A lone phenylalanine sits in a loop of this target, a broad aromatic face that a binder can gather around. Near it lie acidic side chains, a pair of basic ones and a greasy patch on the neighboring strands. The target is a lipocalin-like domain-containing protein from Flavobacteriaceae, and the binder is a nanobody. Both are numbered sequentially along the chains shown.

Target: MKHIITISIIILTSCVGLKNVSNELAGKWECYHKELEDGTTKSTDLFSGEEFEYSCDGLIIELKSDFTGSESIGGITFEYKKNDSILNLGNRNYVIEKLTKTELVIRDYDSDGTNLSNFRQKFKKIE

Starting nanobody: QVQLVESGGGLVQAGDSLRLSCAASGLDSYHPEMGWFRQAPGREREFVASILLNGTKYYGTDSVKGRFAISRDNAKNTMYLQMNSLKPEDTAVYYCAALAESIADPEKLYWGQGTQVTVSS

In silico complex, binder last:
Amino acid sequence: MKHIITISIIILTSCVGLKNVSNELAGKWECYHKELEDGTTKSTDLFSGEEFEYSCDGLIIELKSDFTGSESIGGITFEYKKNDSILNLGNRNYVIEKLTKTELVIRDYDSDGTNLSNFRQKFKKIE
Amino acid sequence: QVQLVESGGGLVQAGDSLRLSCAASGLDSYHPEMGWFRQAPGREREFVASILLNGTKYYGTDSVKGRFAISRDNAKNTMYLQMNSLKPEDTAVYYCAALAESIADPEKLYWGQGTQVTVSS
Repeated sequence: MKHIITISIIILTSCVGLKNVSNELAGKWECYHKELEDGTTKSTDLFSGEEFEYSCDGLIIELKSDFTGSESIGGITFEYKKNDSILNLGNRNYVIEKLTKTELVIRDYDSDGTNLSNFRQKFKKIE
Repeated sequence: QVQLVESGGGLVQAGDSLRLSCAASGLDSYHPEMGWFRQAPGREREFVASILLNGTKYYGTDSVKGRFAISRDNAKNTMYLQMNSLKPEDTAVYYCAALAESIADPEKLYWGQGTQVTVSS
């Protein structure tokens, strides 16, 4: 009687060759909430002294799979990079507090202490 | 690099008019609030007027409201302060300021170097 030895070949495939498979950041994102990092939503305008609520002002950002991005207000373009939970958009650093297929929450990461204010901004993916 | 440069100051008599200009470079014209502040000798810097990108305007006190008019030309990245019926108490250094933020640039407050306005009786 001959023993049949079954050799199972496990082929591990890397997603490195595949276009946009793991880039959850790629897409268009609409801001729906803005607050100070401590959760404060109302403030006093620095110039006029008028009370106001923080607003997204209709902000939409596009993050492309080629690591470039743009924003709807002003037509500003930038490069972006993600390293673990740190997201750099142009000259601004963030901590990613939440990233799903449909939601992005980022908070200013002010490592040099030069920001006037630090915010949390919440986005939903559109379309 | 954001830079703000004031001009148009000088020595005038009470009742005269002056127009201050603030030329901005490096600002995103869709984001910034821009404004004028002034500082008289021995006093704290005080708010004079500000203008949003959409043209909404604010004035600091009733004494300047109706005499001063803020405006901006977004195509030239320039803000103006028309000062009419000037009084000796308007004597101060006038500073241009901008508060600017974008998704790619953190919120910061920028100041010009100032322009002297002197109103003699």

That phenylalanine is the target's F47. In the starting model, the binder's F37, F47, S50, A97, L99 and L109 all press against it, while I103 in CDR3 reaches the greasy strands. Everything here, structures and rankings alike, is a model's prediction; nothing was measured at the bench. Each round tests mutations on the reference, the best design so far.

## Round 1: E107Q

E107, in CDR3, pairs backbone to backbone with the target's L116, leans on L116 and F119, and hydrogen-bonds to S117. How should E107Q rank against the reference?

About level, by prediction. Q107 keeps the packing and the S117 bond but loses the backbone pairing. Glutamine is similar in size and still polar, which probably explains the small effect; the reference stays.

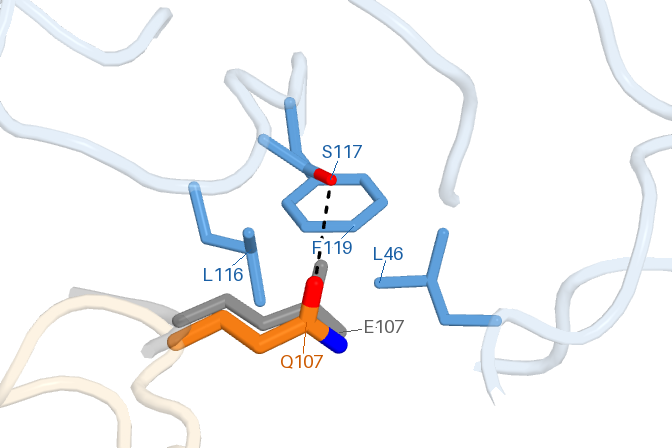
E107Q beside the target's L116, S117 and F119, with the old side chain gray, the new one orange and the target's residues blue. In every panel, a dashed line is a polar contact in that particular model; some don't hold up in repeat predictions, and the text doesn't count them.

## Round 2: Y30H, E101D and I103R

Y30 in CDR1 has no lasting contact. In CDR3, E101 forms salt bridges with the target's K34 and R92, and I103 nestles among I61, E71, F78 and L89. Would one expect this trio to bind less well?

Yes, far less well in the model. The binder shifts, R103 loses the target altogether, and D101 keeps K34 but not R92. H30 does gain contacts with R92 and Y94. A charged arginine probably suits that greasy site poorly, though the three changes can't be separated. The reference stands.

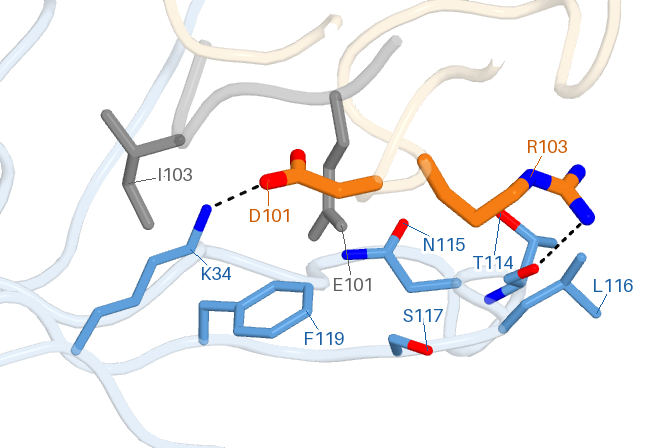
I103R and E101D, with the old binder overlaid on the new pose, near the target's K34 and F119.

## Round 3: D28E, D105N and L109W

D28 in CDR1 only grazes the target's G74. D105 hydrogen-bonds to N91, and L109 packs against L46 and F47; both sit in CDR3. Do these mutations reduce predicted affinity?

Yes, plainly. N105 keeps its bond, but W109 makes no lasting contact, and Y58 and A97 also lose theirs. Tryptophan's bulk may fit badly where leucine sat, but this round doesn't isolate it. The reference is unchanged.

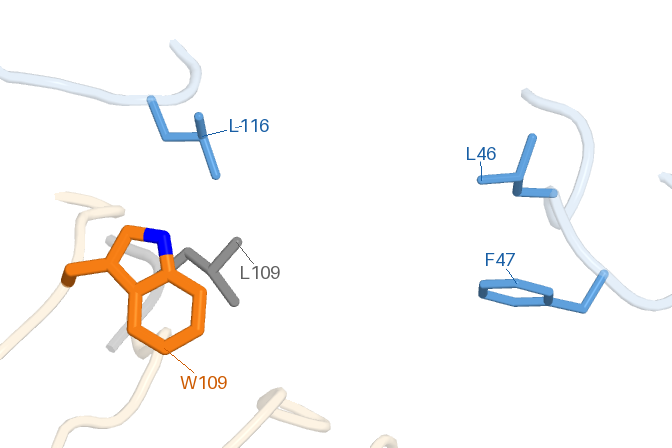
L109W near the target's L46, F47 and L116.

## Round 4: Y58Q, S102E and I103V

Y58, in CDR2, packs on the target's S48 and E50. S102 bonds to R92 through its own backbone, and I103 fills the greasy site. How does this variant bind compared with the reference?

Much more weakly, the model predicts. It doesn't settle on a trustworthy arrangement, so there are no new contacts to read. Valine is smaller than isoleucine and may fill the site less well, but the blame can't be divided. The reference holds.

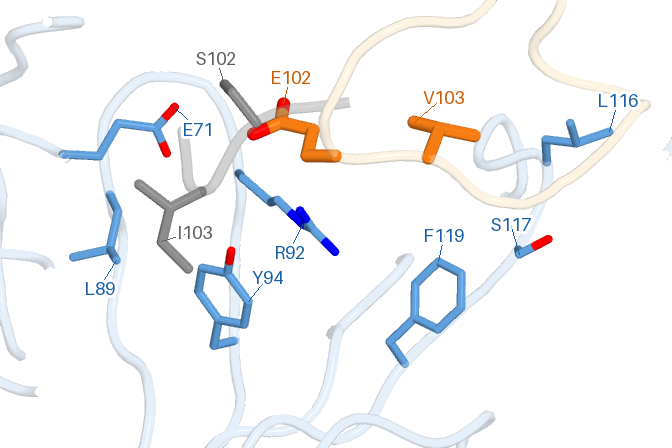
I103V and S102E, with the variant overlaid on the earlier design's pose, near the target's E71, L89 and R92.

## Round 5: L52K

L52 sits in CDR2 without a lasting target contact. A colleague suspects that L52K binds more poorly. Is that so?

No, predicted binding is better. K52 forms a salt bridge with the target's D45, even as E101 loses its packing on R92 and F119. The likely reason is simple: a positive charge now meets an acid. K52 joins the reference.

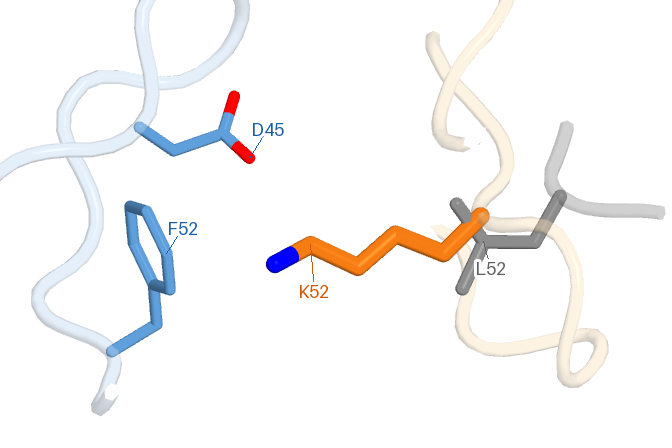
L52K beside the target's D45.

## Round 6: S29Y, D105Q and E107W

S29 in CDR1 just brushes the target's I76. D105 bonds to N91, and E107 holds L116, F119 and S117. Where should the triple mutant rank?

Below the reference, by prediction. Q105 keeps N91 and packs on it, but W107 gives up its hydrogen bonds and F119, packing on L46 and L116 instead. A104 and P106 lose contacts too. Tryptophan can't replace glutamate's polar contacts with S117, a plausible part of the loss. The reference stays.

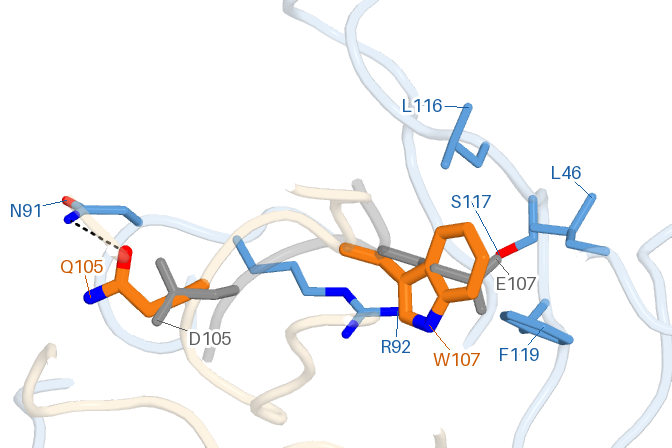
E107W and D105Q near the target's N91, L116 and S117.

## Round 7: L53R, Y58S and A104L

In CDR2, L53 lightly touches the target's I73, and Y58 packs on S48 and E50. In CDR3, A104 packs on F78 and pairs through its backbone with N91 and R92. Would one anticipate weaker binding?

No, the model anticipates stronger binding. R53 forms a salt bridge with D57, S58 hydrogen-bonds to E50, and L104 spreads over E71, I76, F78 and L89 while keeping its backbone pairing. Leucine's larger greasy surface probably helps, though the gain belongs to the trio. All three mutations carry forward.

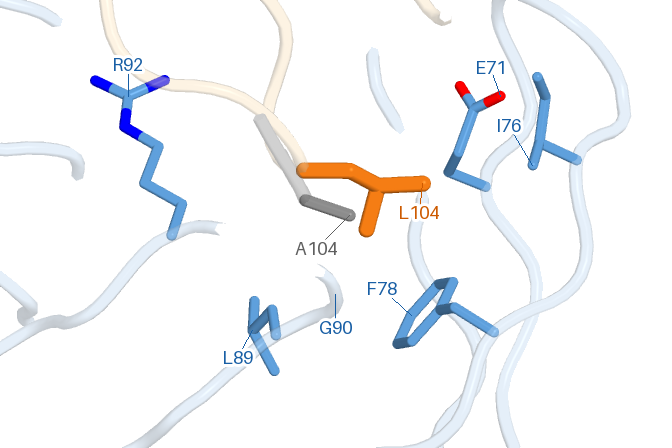
A104L among the target's E71, I76, F78 and L89.

## Round 8: D105E

D105 hydrogen-bonds to the target's N91 and, through its backbone, to R92. Does D105E lower the predicted affinity?

Yes, by a lot. The pose moves, E105 loses its contacts, and E101 lets go of R92. New bonds from S102 and I103 to E71 don't rescue the ranking. The charge is the same and the side chain only slightly longer, so the contacts show what is lost but not why. D105 remains.

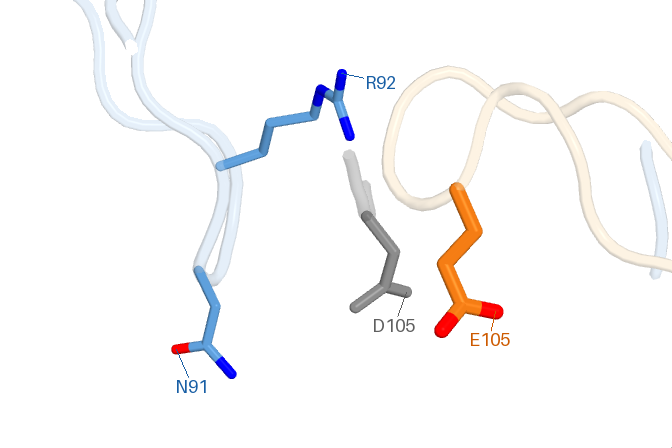
D105E near the target's N91 and R92.

## Round 9: S58A, D105E and K108Y

S58 bonds to the target's E50, D105 to N91 and R92, and K108, in CDR3, to T114. How does this combination compare with the reference?

It is predicted to bind far more weakly, with no reliable placement from which to read contacts. Alanine can't supply serine's side-chain hydrogen bond, but D105E alone already cost a great deal, so the other two can't be judged here. The reference is kept.

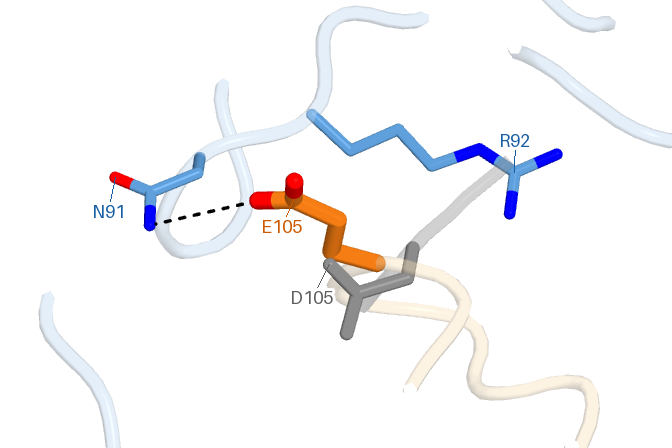
D105E in the triple mutant, near the target's N91 and R92.

## Round 10: S50G, A97D and A98Y

S50 in CDR2 and A97 in CDR3 both pack on the target's F47, and A98 lies close by. Is it true that changing all three weakens binding?

Yes, severely, according to the prediction. The interface can't be modelled with confidence. A charged aspartate against a phenylalanine is a likely problem, but any of the three could contribute. The reference stays.

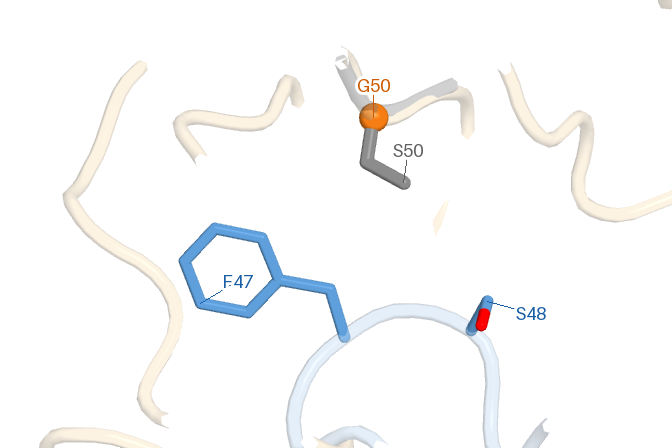
S50G, with the variant overlaid on the earlier design's pose, near the target's F47 and S48.

## Round 11: P106S

P106, in CDR3, packs on the target's R92 and N115. Where does P106S rank?

Roughly level with the reference in the model. S106 loses R92 but packs on N115 and hydrogen-bonds to it, while K108 drops its bond to T114's backbone. The new polar contact may offset the lost packing. The reference is unchanged.

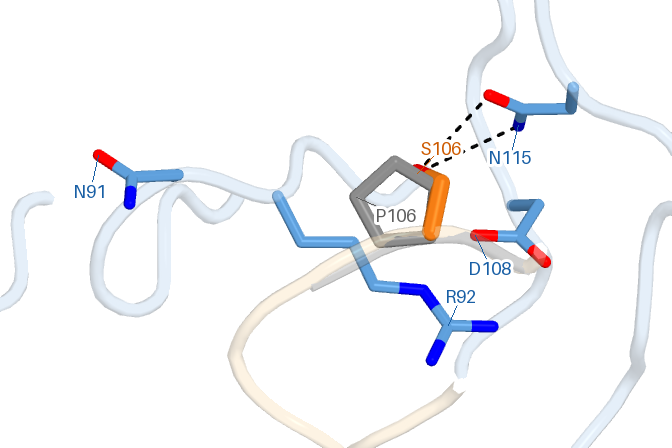
P106S near the target's R92 and N115.

## Round 12: G35K, S50T and R53Y

G35 in CDR1 sits near the target's F47, S50 packs on F47, and R53 pairs with D57. Should we expect weaker binding?

Yes, much weaker. Again the model offers no dependable pose. Tyrosine can't keep arginine's salt bridge, and lysine brings bulk and charge close to F47; either could matter, but neither is isolated. The reference stands.

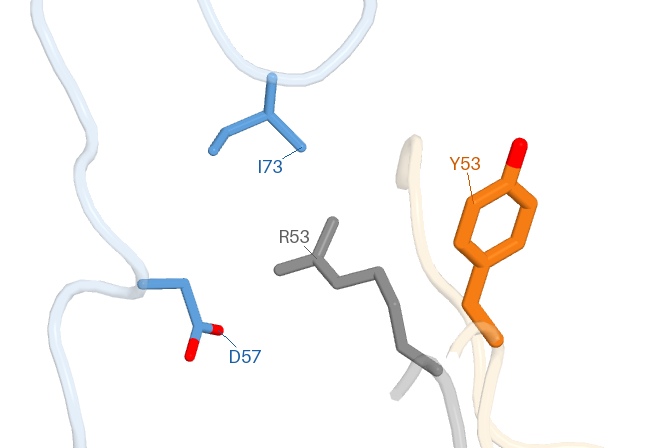
R53Y, with the variant overlaid on the earlier design's pose, near the target's D57 and I73.

## Round 13: Y30I, K52N and L104V

Y30 now packs on the target's I73 and G74, K52 pairs with D45, and L104 covers E71, I76, F78 and L89. Do these mutations reduce predicted affinity?

Yes, plainly. I30 loses its contacts, and V104 keeps most of its packing but not E71. N52 hydrogen-bonds to D45, S48 and E50, yet neutral asparagine can't replace the salt bridge, a possible reason for the drop. R53 and S58 also lose their partners. The reference remains.

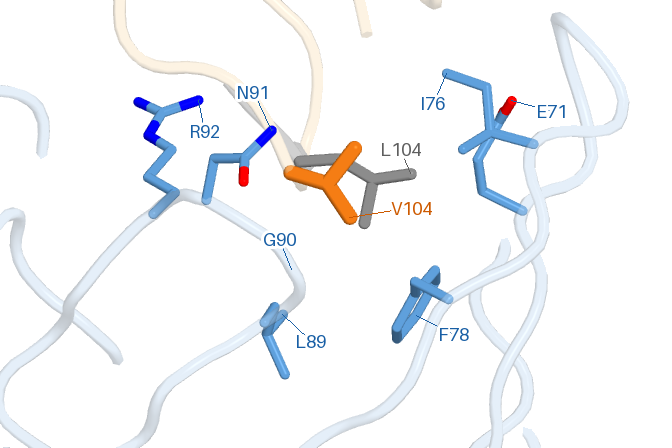
L104V among the target's I76, F78, L89 and G90.

## Round 14: L99A

L99, in CDR3, packs on the target's L46 and F47. How does L99A bind compared with the reference?

Far more weakly, by prediction. A99 still touches F47 but not L46, R53 loses its salt bridge, and E101 no longer packs on R92. With one mutation in play, the drop traces to this position, probably because alanine offers less greasy surface. L99 stays.

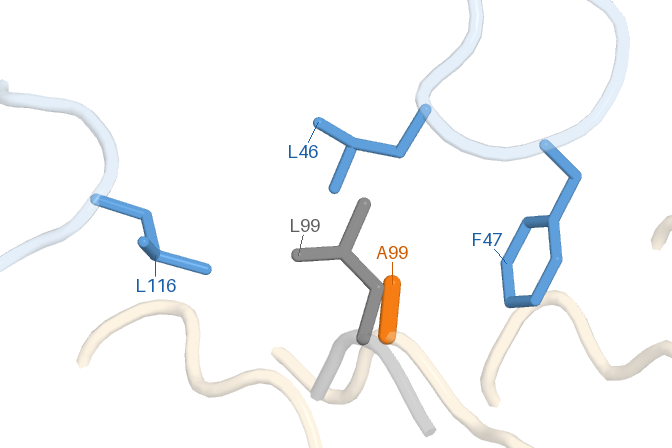
L99A near the target's L46 and F47.

## Round 15: K52S, S58Y and L104A

K52 pairs with the target's D45, S58 bonds to E50, and L104 covers the greasy strands. My colleague expects poorer binding. Agreed?

Agreed: the prediction is plainly worse. S52 bonds to E50 instead, Y58 packs on S48, and A104 retains only F78 and its backbone pairing. The binder's own F47 loses the target's F47 and S48. Lost charge pairing and lost greasy surface both fit the result, but their shares are unknown. The reference holds.

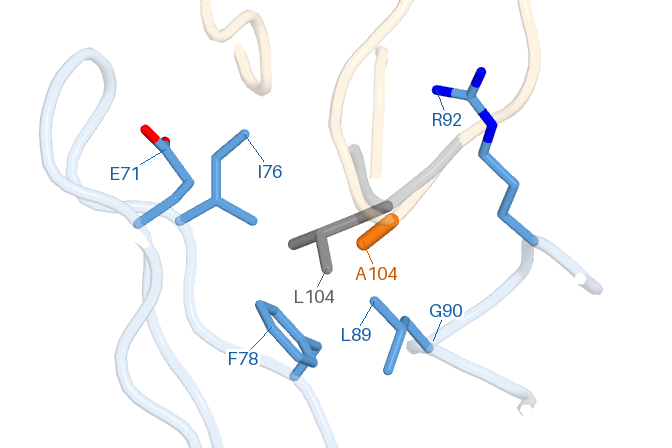
L104A near the target's E71, I76, F78 and L89.

## Round 16: P32L, A100V and D105E

P32 in CDR1 and A100 in CDR3 make no lasting target contact, while D105 bonds to N91 and R92. Where should this trio rank?

Above the reference, the model says. L32 and V100 still touch nothing, but E105 now keeps both bonds and packs on N91. Y30 also reaches I76. D105E fared badly alone, so its neighbors seem to matter; the contacts don't reveal which one, or how. All three mutations are adopted.

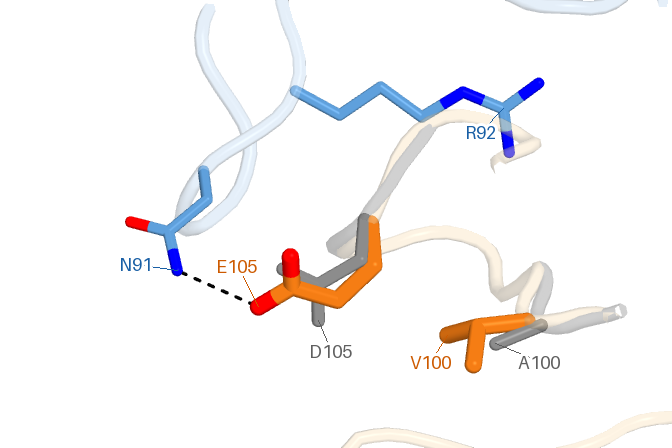
D105E and A100V near the target's N91 and R92.

## What this target wants

The last reference is the overall best, predicted to bind far better than the starting design: QVQLVESGGGLVQAGDSLRLSCAASGLDSYHLEMGWFRQAPGREREFVASIKRNGTKSYGTDSVKGRFAISRDNAKNTMYLQMNSLKPEDTAVYYCAALVESILEPEKLYWGQGTQVTVSS

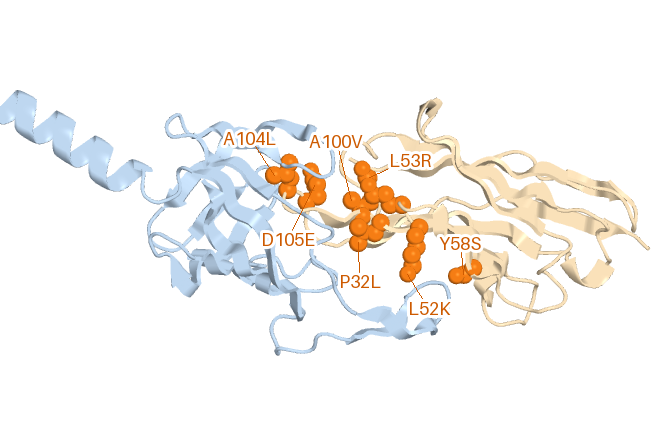
The whole final complex, with the target pale blue, the binder pale orange and the changed side chains as orange spheres.

The predictions favor a snug, greasy grip on the target's F47. L99 is the clearest anchor; keep it large and nonpolar. Leucine at 109 looks safer than tryptophan, and small residues at 50 and 97 look prudent, though those alternatives were tested only in groups.

Next, fill the greasy strands. Isoleucine at 103 and leucine at 104 suit them, while arginine at 103 and smaller side chains at either position appear only in variants that fell.

Then match charges. Lysine at 52 suits D45, with the best isolated support of any gain. Glutamate at 101 faces K34 and R92, and is worth keeping. R53 and S58 came in with a successful group, but neither has a lasting contact in the final model, so their value is uncertain.

At the edge, 107 accepts glutamate or glutamine, and 106 accepts proline or serine. Treat 105 with care: glutamate there is predicted to fail alone yet succeed alongside L32 and V100. Avoid judging that position apart from its surroundings.